# Editing a minibinder against ribosomal protein uL18

The target is large ribosomal subunit protein uL18 from Dictyoglomus turgidum.

Target sequence: MIIKRSRKELRRIRHLRIRKKITGTPERPRLAVYKSLRYIYAQIIDDTKGHTLVAASSLEKELRSQLKSTKNIEAAKLVGEVIAKRALEKGIKRVVFDRGGFLYHGKVKALADSARAAGLEF

Starting binder, a 90-residue miniprotein: SEDEKMVEEIAELLDKYVEEVLKNDNSSPKDRKIAKKIMKLMFNVRNSGDYELEPEKLSENEYRLKIYIRGKTYTIIASKDGKVEFREEQ

Here is the predicted structure of the unmutated complex.
Amino acid sequence: MIIKRSRKELRRIRHLRIRKKITGTPERPRLAVYKSLRYIYAQIIDDTKGHTLVAASSLEKELRSQLKSTKNIEAAKLVGEVIAKRALEKGIKRVVFDRGGFLYHGKVKALADSARAAGLEF
Amino acid sequence: SEDEKMVEEIAELLDKYVEEVLKNDNSSPKDRKIAKKIMKLMFNVRNSGDYELEPEKLSENEYRLKIYIRGKTYTIIASKDGKVEFREEQ
């Protein structure tokens, strides 16, 4: 028996990237990062509830006003420092770091190093 | 692949939309709510390993992206002129 595929099925991408899922819990939430063409974003996420507990980005006026560029190494360091300070203010000290699908380049590393320097454990 | 390149192009359009809406203090509450939902959804897609994407070029300047993640379906229509429609399906 020949199985025919619909045109709809042929247009789907099942997964852009197959990667082991890193999961955050309330006790150790997930620190995730994203870089757009213009900005750097970080979130601390409780994956059991799908809640973002803490966020920081170079898009925010407070951070953007301190930066000449919102997408360079210095922006990554500032975002890392700010997300860590906000997390600590909410009693979040331990996280699991998730670089996502991004290559571990200097900006992602700089964010992580800055977050550690500001007091986050991971 | 061609589909992977199309998804990246759509993602760039969505980033631009989200960033322009959220940067502009005069954006409507409705637009800001949509932009925040898209930002959260795309952040989860980029950081998850368990999703399906269905990109489609509707015209020279317009794309549709269907996103299937955690049992939910979302439809985004993005235009090169910066217009975005967002729909949460059941």

The structures here are modeled, so every binding effect drawn from them is a prediction, not a measurement.

## 1. D15S, Y51F, P55I, R70A

In the starting binder, D15 hydrogen-bonds to target Y34, Y51 lies against target H15, P55 touches target I13, and R70 grazes target D47.

Predicted binding after these edits is weaker, so the start remains the running best. The variant has no reliable docked position. Serine may be too short to replace the aspartate's hydrogen bond, but any of the edits could be responsible.

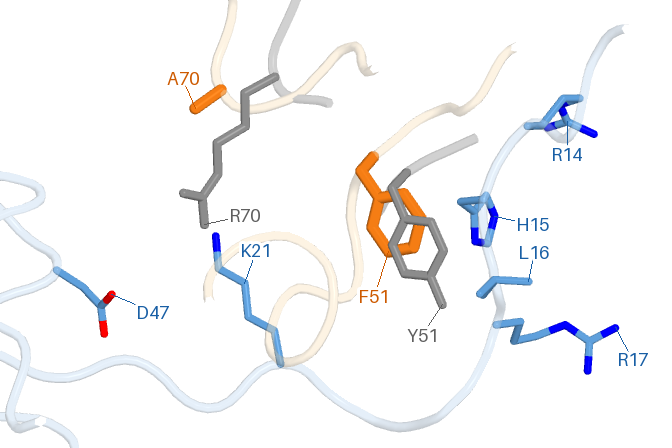
Y51F and R70A near target R14, H15, R17 and D47, with old side chains gray, new ones orange and target residues blue. Each close-up shows one of several predicted models, with close polar atoms joined by dashes; some don't hold up in repeat predictions, and the text doesn't count them.

## 2. D15F, D25K, F43M, E56K

Besides D15, this variant changes binder D25, salt-bridged to target K61, and E56, which brushes target R11. It also replaces F43, which sits in helix 2 and covers target A32, V33, Y34, Y41, Q43 and I45.

The computed verdict is a large loss, with no convincing complex. Removing three acids and adding two lysines probably suits this arginine- and lysine-rich target poorly.

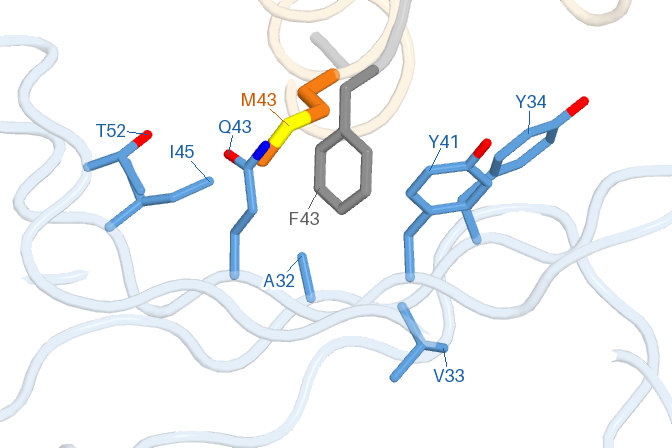
F43M, overlaid on the earlier pose, with target A32, V33, Y34, Y41 and Q43.

## 3. F43L, I69L

Binder F43 covers that largely hydrophobic target patch, while I69, in strand 2, has no lasting contact with the target.

Modeled binding under this pair is impaired, and the docking is uncertain. Leucine offers less surface than phenylalanine, though I69L could also disturb the binder's own fold.

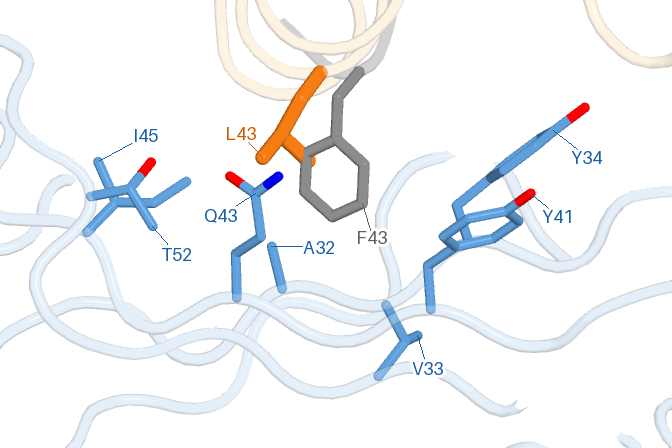
F43L, overlaid on the earlier pose, with target A32, Y34, Y41 and I45.

## 4. F43L, G49Q

The same edit to the binder's F43 ring now comes with one at G49, a loop residue that only skims target H15, R17 and R19.

Here's what the pair is predicted to do: it lowers affinity. Again no dependable pose emerges. F43L is common to this variant and the previous one, which makes it a suspect in the starting sequence, although it is never tested alone.

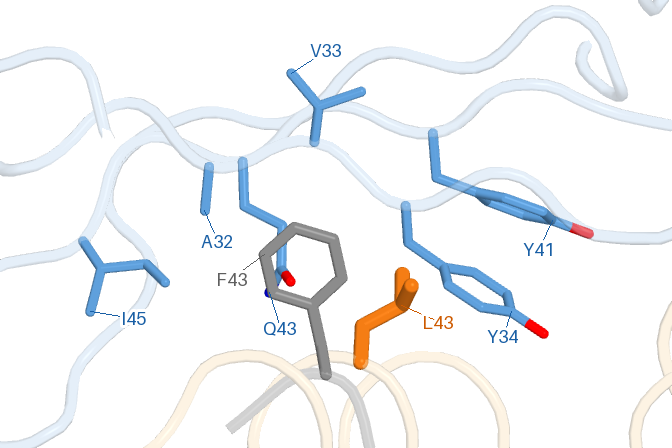
F43L beside target V33, Y34, Y41 and Q43.

## 5. A11K, K23R, R46E, G49Q

In the binder's first helix, A11 makes no regular target contact and K23 rests against target R64. Binder R46, in helix 2, hydrogen-bonds to target Y34, and G49 is at the fringe of the interface.

Predicted binding after these edits is much stronger. All four carry forward as the new running best.

Binder E46 still touches target Y34, and now forms a salt bridge and a backbone hydrogen bond with target R17. Binder Q49 hydrogen-bonds to the backbone of target R17 and R19 and reaches K21. On the binder's first helix, R23 adds contact with target L59, K11 stays clear of the target, and the unedited E12 gains a salt bridge to target R38.

My reading is that putting an acid in place of arginine lets this region settle against the target's basic loop. No edit is isolated, though, and G49Q did not rescue variant 4.

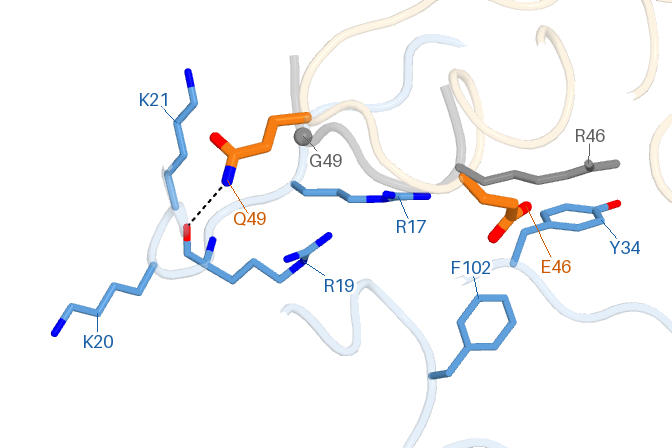
G49Q and R46E with target R17, R19, K21 and Y34.

## 6. D3L, L22D

Both residues belong to the binder's first helix. D3 touches target I13, while L22 leans on target L59 and makes a backbone hydrogen bond to target R64.

The predicted verdict is a heavy loss, and the binder cannot be placed with confidence. Aspartate is a poor partner for a leucine, so L22D plausibly spoils a hydrophobic contact, even with a target arginine nearby.

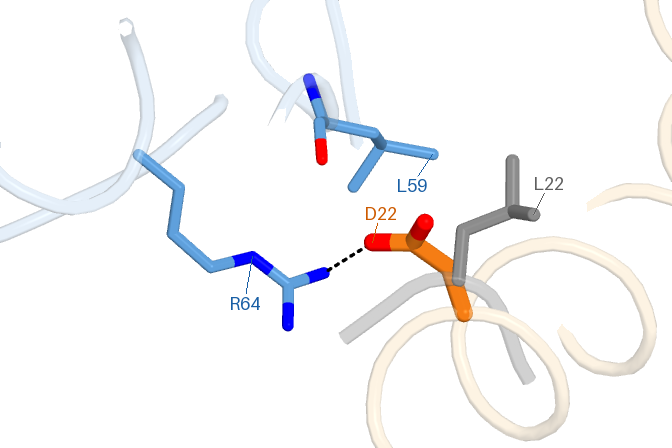
L22D next to target L59 and R64.

## 7. R23E, F43M

Binder R23 lies along target L59 and R64, and F43 still fills the patch from target A32 to I45.

Predicted binding under these edits is badly impaired, with no trustworthy pose. Glutamate near target R64 looks attractive on charge alone, but the pair fails regardless. Flexible methionine may be a poor substitute for the ring, since F43M also appears in variant 2.

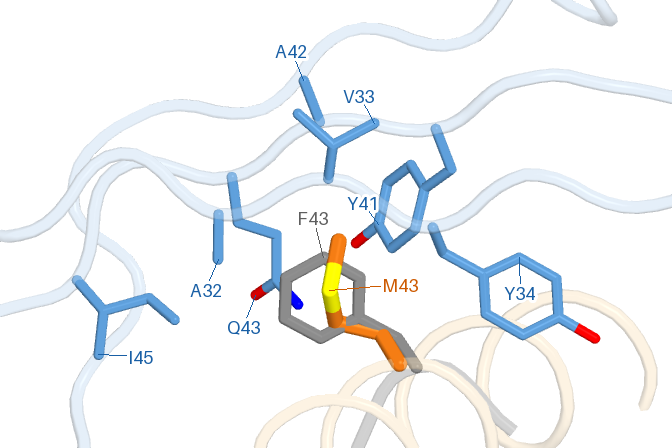
F43M facing target A32, Y34, Y41 and I45.

## 8. D15F, E19Y, M42V, Y68W

Binder D15 hydrogen-bonds to target Y34 and Y39, E19 pairs with target R38, M42 touches target Y34, and Y68 hydrogen-bonds to target R12.

Here's the modeled effect on this binder: affinity falls, and the running best stands.

The binder docks differently. Its F15 meets target Y34 and Y41, and its Y19 hydrogen-bonds to target E60 and the backbone of A56 and S57. Binder V42 and W68 lose touch with the target. The new aromatic contacts apparently do not repay the lost ones.

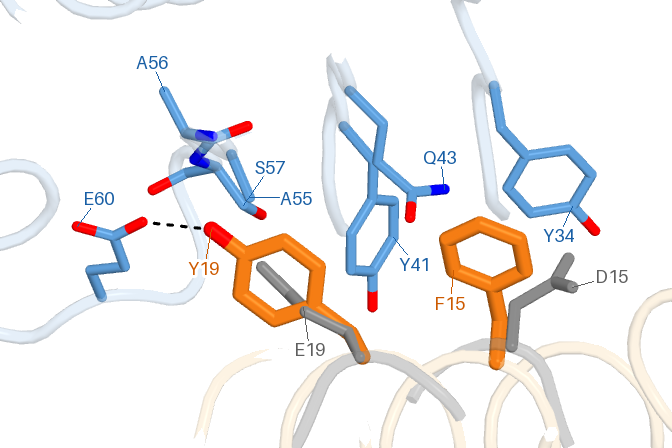
E19Y and D15F, with the old binder overlaid on the new pose, near target Y34, Y41, A56, S57 and E60.

## 9. F43L, N44L

Binder F43 contacts target A32, V33, Y34, Y41, A42, Q43 and I45. Its neighbor in the helix, N44, has no consistent target partner.

Binding after this pair is predicted to be stronger, and both edits join the running best.

Binder L43 keeps the center of the patch but gives up target A42 and I45, while L44 stays off the target. Nearby, binder E46 gains a backbone hydrogen bond to target G101, and farther away binder R23 gains a hydrogen bond to target T70.

Leucine favors helices more than asparagine does, so N44L may steady helix 2. F43L was in two losing variants, which suggests that its value depends on N44L or on the edits from variant 5.

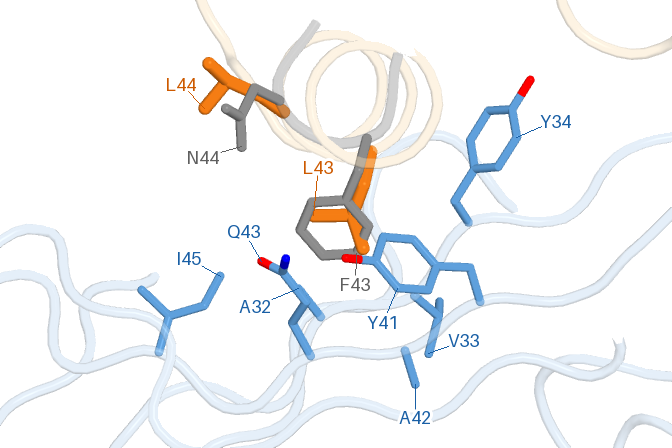
F43L and N44L with target A32, V33, Y34, Y41 and Q43.

## 10. R23K, E46M, Q49G, E56K

Binder R23 hydrogen-bonds to target T70, E46 is salt-bridged to target R17, and Q49 grips the target loop from R17 to K21. Binder E56 makes no sustained contact.

The computed verdict is a large loss.

Binder M46 retains target Y34, G101 and F102 but loses R17. Binder G49 keeps only its backbone bond to target R17, K23 loses the T70 hydrogen bond, and K56 finds no partner. Nonpolar contact at position 46 seems insufficient once the polar links to the loop are thinned out.

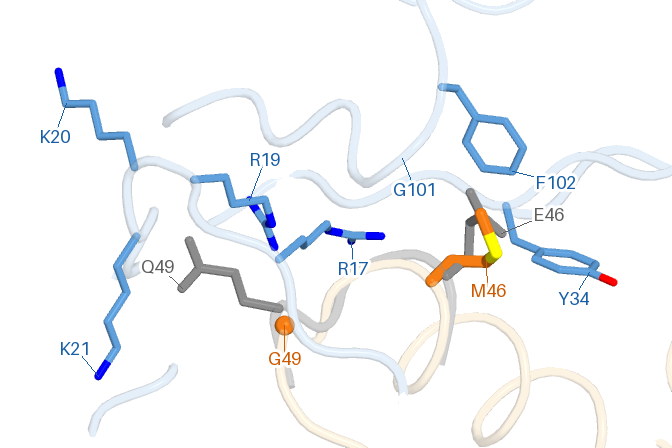
E46M and Q49G with target R17, R19, K21, G101 and F102.

## 11. V18L, S48Y, Y51E, Y68K

Binder V18 touches target Y39, and S48 makes a backbone hydrogen bond to target R19. Binder Y51 pairs backbone to backbone with target H15 and also bonds to R17, while Y68 bonds to target R12.

Computed binding under this set is severely impaired.

The pose changes. Binder Y48 reaches target R19, I45, D47 and G50, but E51 and K68 disengage and L18 just grazes target L59. Losing the strand pairing at position 51 is probably costly, and the bulky Y48 may help pull the binder out of register.

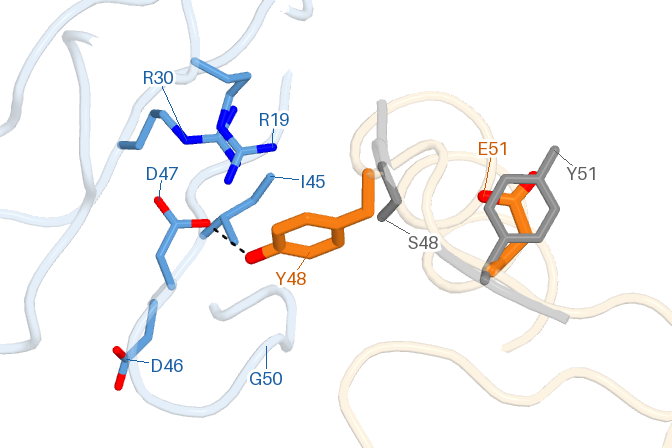
S48Y and Y51E, with the old binder overlaid on the new pose, near target R19, I45, D47 and G50.

## 12. Y51M, L53T

Both sit in the binder's first strand. Y51 and L53 make backbone hydrogen bonds to target H15 and I13 respectively, and both side chains touch H15. Y51 also bonds to target R17.

Here's what the pair is expected to do: it raises affinity. Both edits are kept in the new running best.

The strand pairing survives. Binder M51 still lies against target H15, though the R17 bond is gone, and T53 adds a hydrogen bond to H15. Binder E4 also picks up target I13. Threonine suits a β-strand and offers histidine a hydroxyl, a plausible source of the gain, but M51 may contribute too.

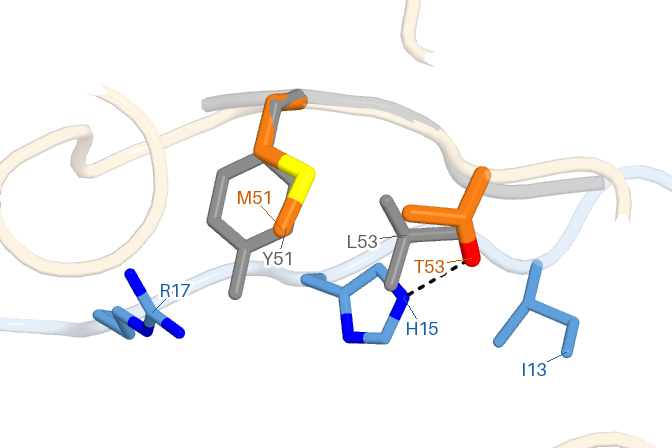
Y51M and L53T alongside target I13, H15 and R17.

## 13. V45T, S48D, E54F, K57S

Binder V45 and S48 make backbone hydrogen bonds to target R17, and E54 is salt-bridged to target R12. Binder K57 is outside the interface.

Modeled binding after these edits is much weaker.

The binder shifts, and its residues 45, 46 and 48 lose their backbone bonds to target R17. Binder F54 touches target E9, R12 and I13 but cannot form a salt bridge, D48 only brushes target R30, and S57 stays unengaged. An added acid apparently offers little when established polar contacts are lost.

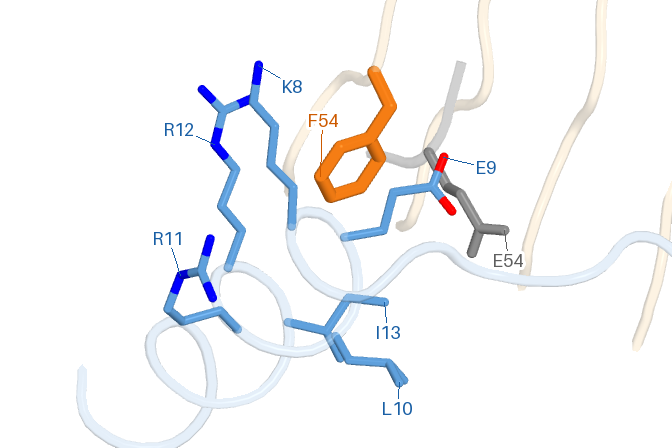
E54F beside target E9, R12 and I13.

## 14. D15N, E52R

Binder D15 hydrogen-bonds to target Y34 and Y39. Binder E52 forms a salt bridge with target R12 and lies against I13 and R14.

The predicted verdict is a steep loss, without a credible docked structure. E52R puts a positive charge beside two target arginines, so repulsion is a likely cause. D15N removes another negative charge and may add to the damage.

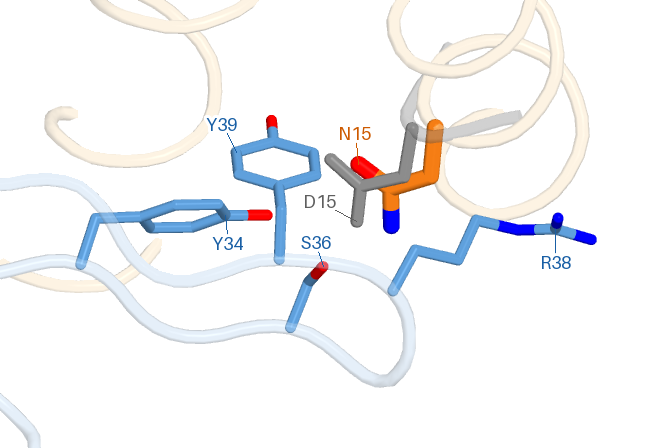
D15N, overlaid on the earlier pose, with target Y34, S36, R38 and Y39.

## 15. E46K, E56Q

Binder E46 links target R17, Y34, G101 and F102, whereas E56 has no stable partner.

Predicted binding under this pair is greatly impaired.

Binder K46 keeps only target F102, and Q56 contacts nothing consistently. The binder's D3 and E4 also let go of target I13. Since position 56 is off the interface, charge reversal beside target R17 is the likelier cause. That agrees with the poorer designs carrying arginine or methionine at 46.

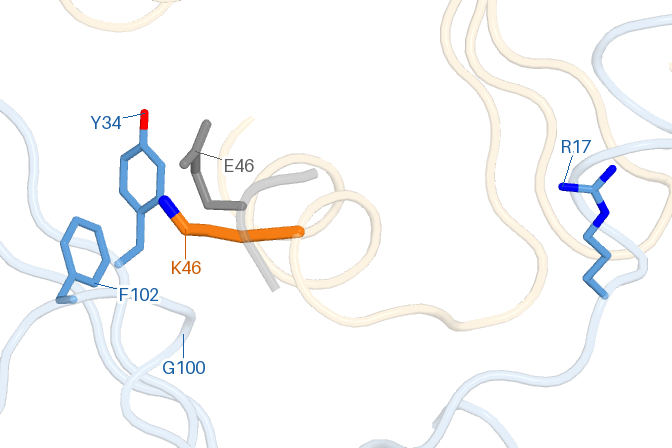
E46K with target R17, Y34 and F102.

## 16. R23T, D25N, Q49E, E52Y

Binder R23 bonds to target T70, D25 forms salt bridges with target K61 and R64, Q49 bonds to the target backbone at R17, R19 and K20, and E52 pairs with target R12.

Here's the predicted result: affinity drops sharply.

Binder E49 gains a salt bridge to target K21 but loses those backbone bonds. Binder T23 touches only target R64, N25 disengages, and Y52 lies on target R12 and R14 without charge pairing. The new bridge probably cannot offset so much lost polar contact.

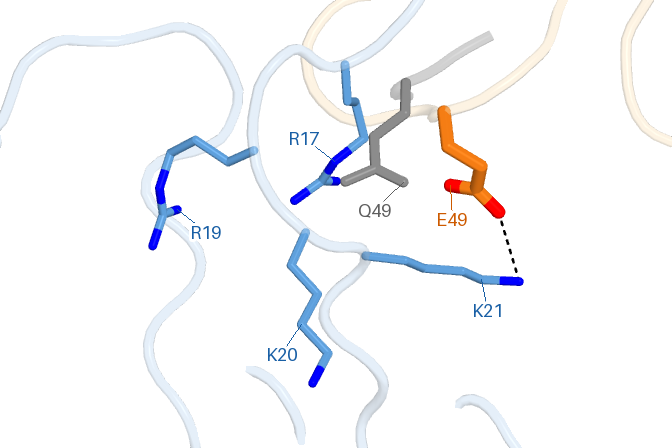
Q49E at target R17, R19, K20 and K21.

## 17. E19T, E56F

Binder E19 forms a salt bridge with target R38 and touches L59. E56 remains outside the interface.

Binding after these edits is expected to be far weaker.

Binder T19 still touches target R38 but loses the bridge and L59, while F56 gains no contact. The pose slips, separating binder D3 and E4 from target I13. A short, neutral side chain at 19 likely holds the first helix less well.

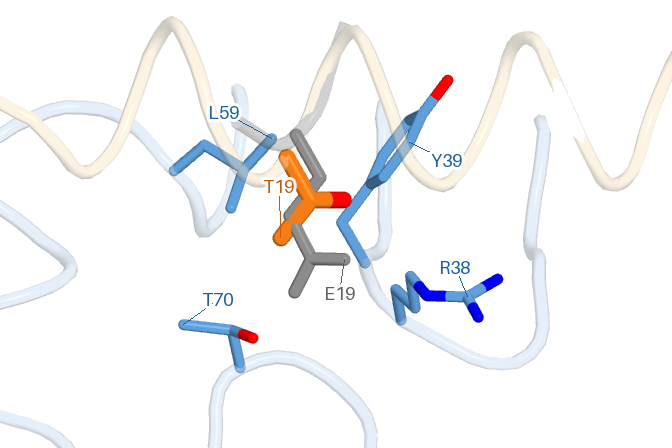
E19T near target R38, Y39 and L59.

## 18. D3S, D25S, E52T, K57R

Three of these binder residues form salt bridges: D3 with target R11, D25 with target K61 and R64, and E52 with target R12. K57 has no regular contact.

The modeled verdict is a major loss.

All those bridges vanish. Binder S3 touches target I13 and H15, T52 keeps only target R14, and S25 and R57 make no lasting contact. Small hydroxyl side chains seem unable to replace acids against these basic residues.

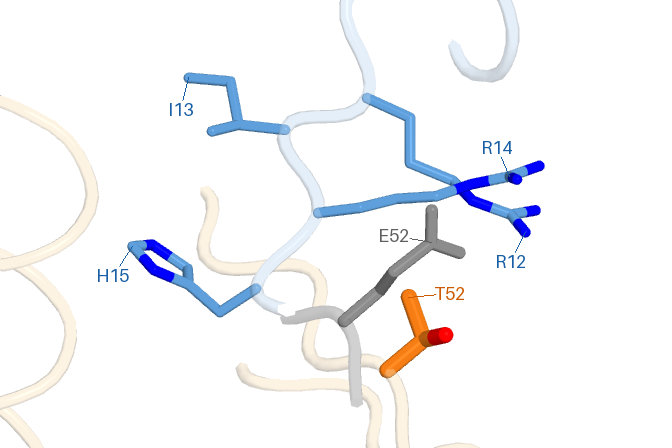
E52T along target R12, I13, R14 and H15.

## 19. K16Y, S48Y

Binder K16 rests against target R38, and S48 bonds to target R17 through the backbone.

Computed binding under this pair is strongly impaired, and no reliable pose is found. S48Y also appears in variant 11, hinting that this loop tolerates bulk poorly, though K16Y cannot be cleared.

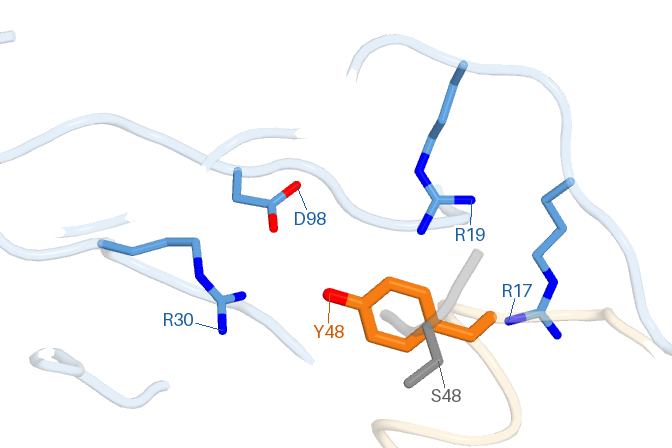
S48Y, overlaid on the earlier pose, with target R17, R19, R30 and D98.

## The final design and what the target wants

The best design overall is variant 12, which carries A11K, K23R, F43L, N44L, R46E, G49Q, Y51M and L53T. It has a confidently modeled interface and is predicted to bind far better than the start.

Final sequence: SEDEKMVEEIKELLDKYVEEVLRNDNSSPKDRKIAKKIMKLMLLVENSQDMETEPEKLSENEYRLKIYIRGKTYTIIASKDGKVEFREEQ

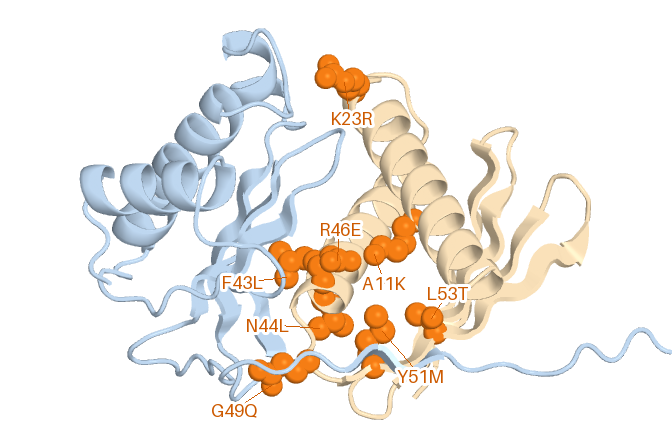
The final complex, with the target pale blue, the binder pale orange and side chains that differ from the start as orange spheres.

Every variant combines edits, so the preferences at single positions are inferences. The predictions favor acids placed opposite the target's basic residues: binder E46 at R17, E52 and E54 at R12, E12 and E19 at R38, D25 at K61 and R64, and D3 at R11. Binder D15 serves the target's Y34 and Y39.

They also favor a binder strand paired with target I13 to H15, with methionine at 51 and threonine at 53. Just before that strand, a small residue at 48 and glutamine at 49 suit the target's R17 to K21 loop.

Hydrophobic side chains are favored at binder 22, against target L59, and at 42 and 43, around target Y34. Leucine at 43 does well in the company of L44 and the variant 5 edits.

The predictions argue against neutralizing or reversing the paired acids, putting a charge at 22, using methionine at 43 or tyrosine at 48, and trading established hydrogen bonds or salt bridges for aromatic bulk.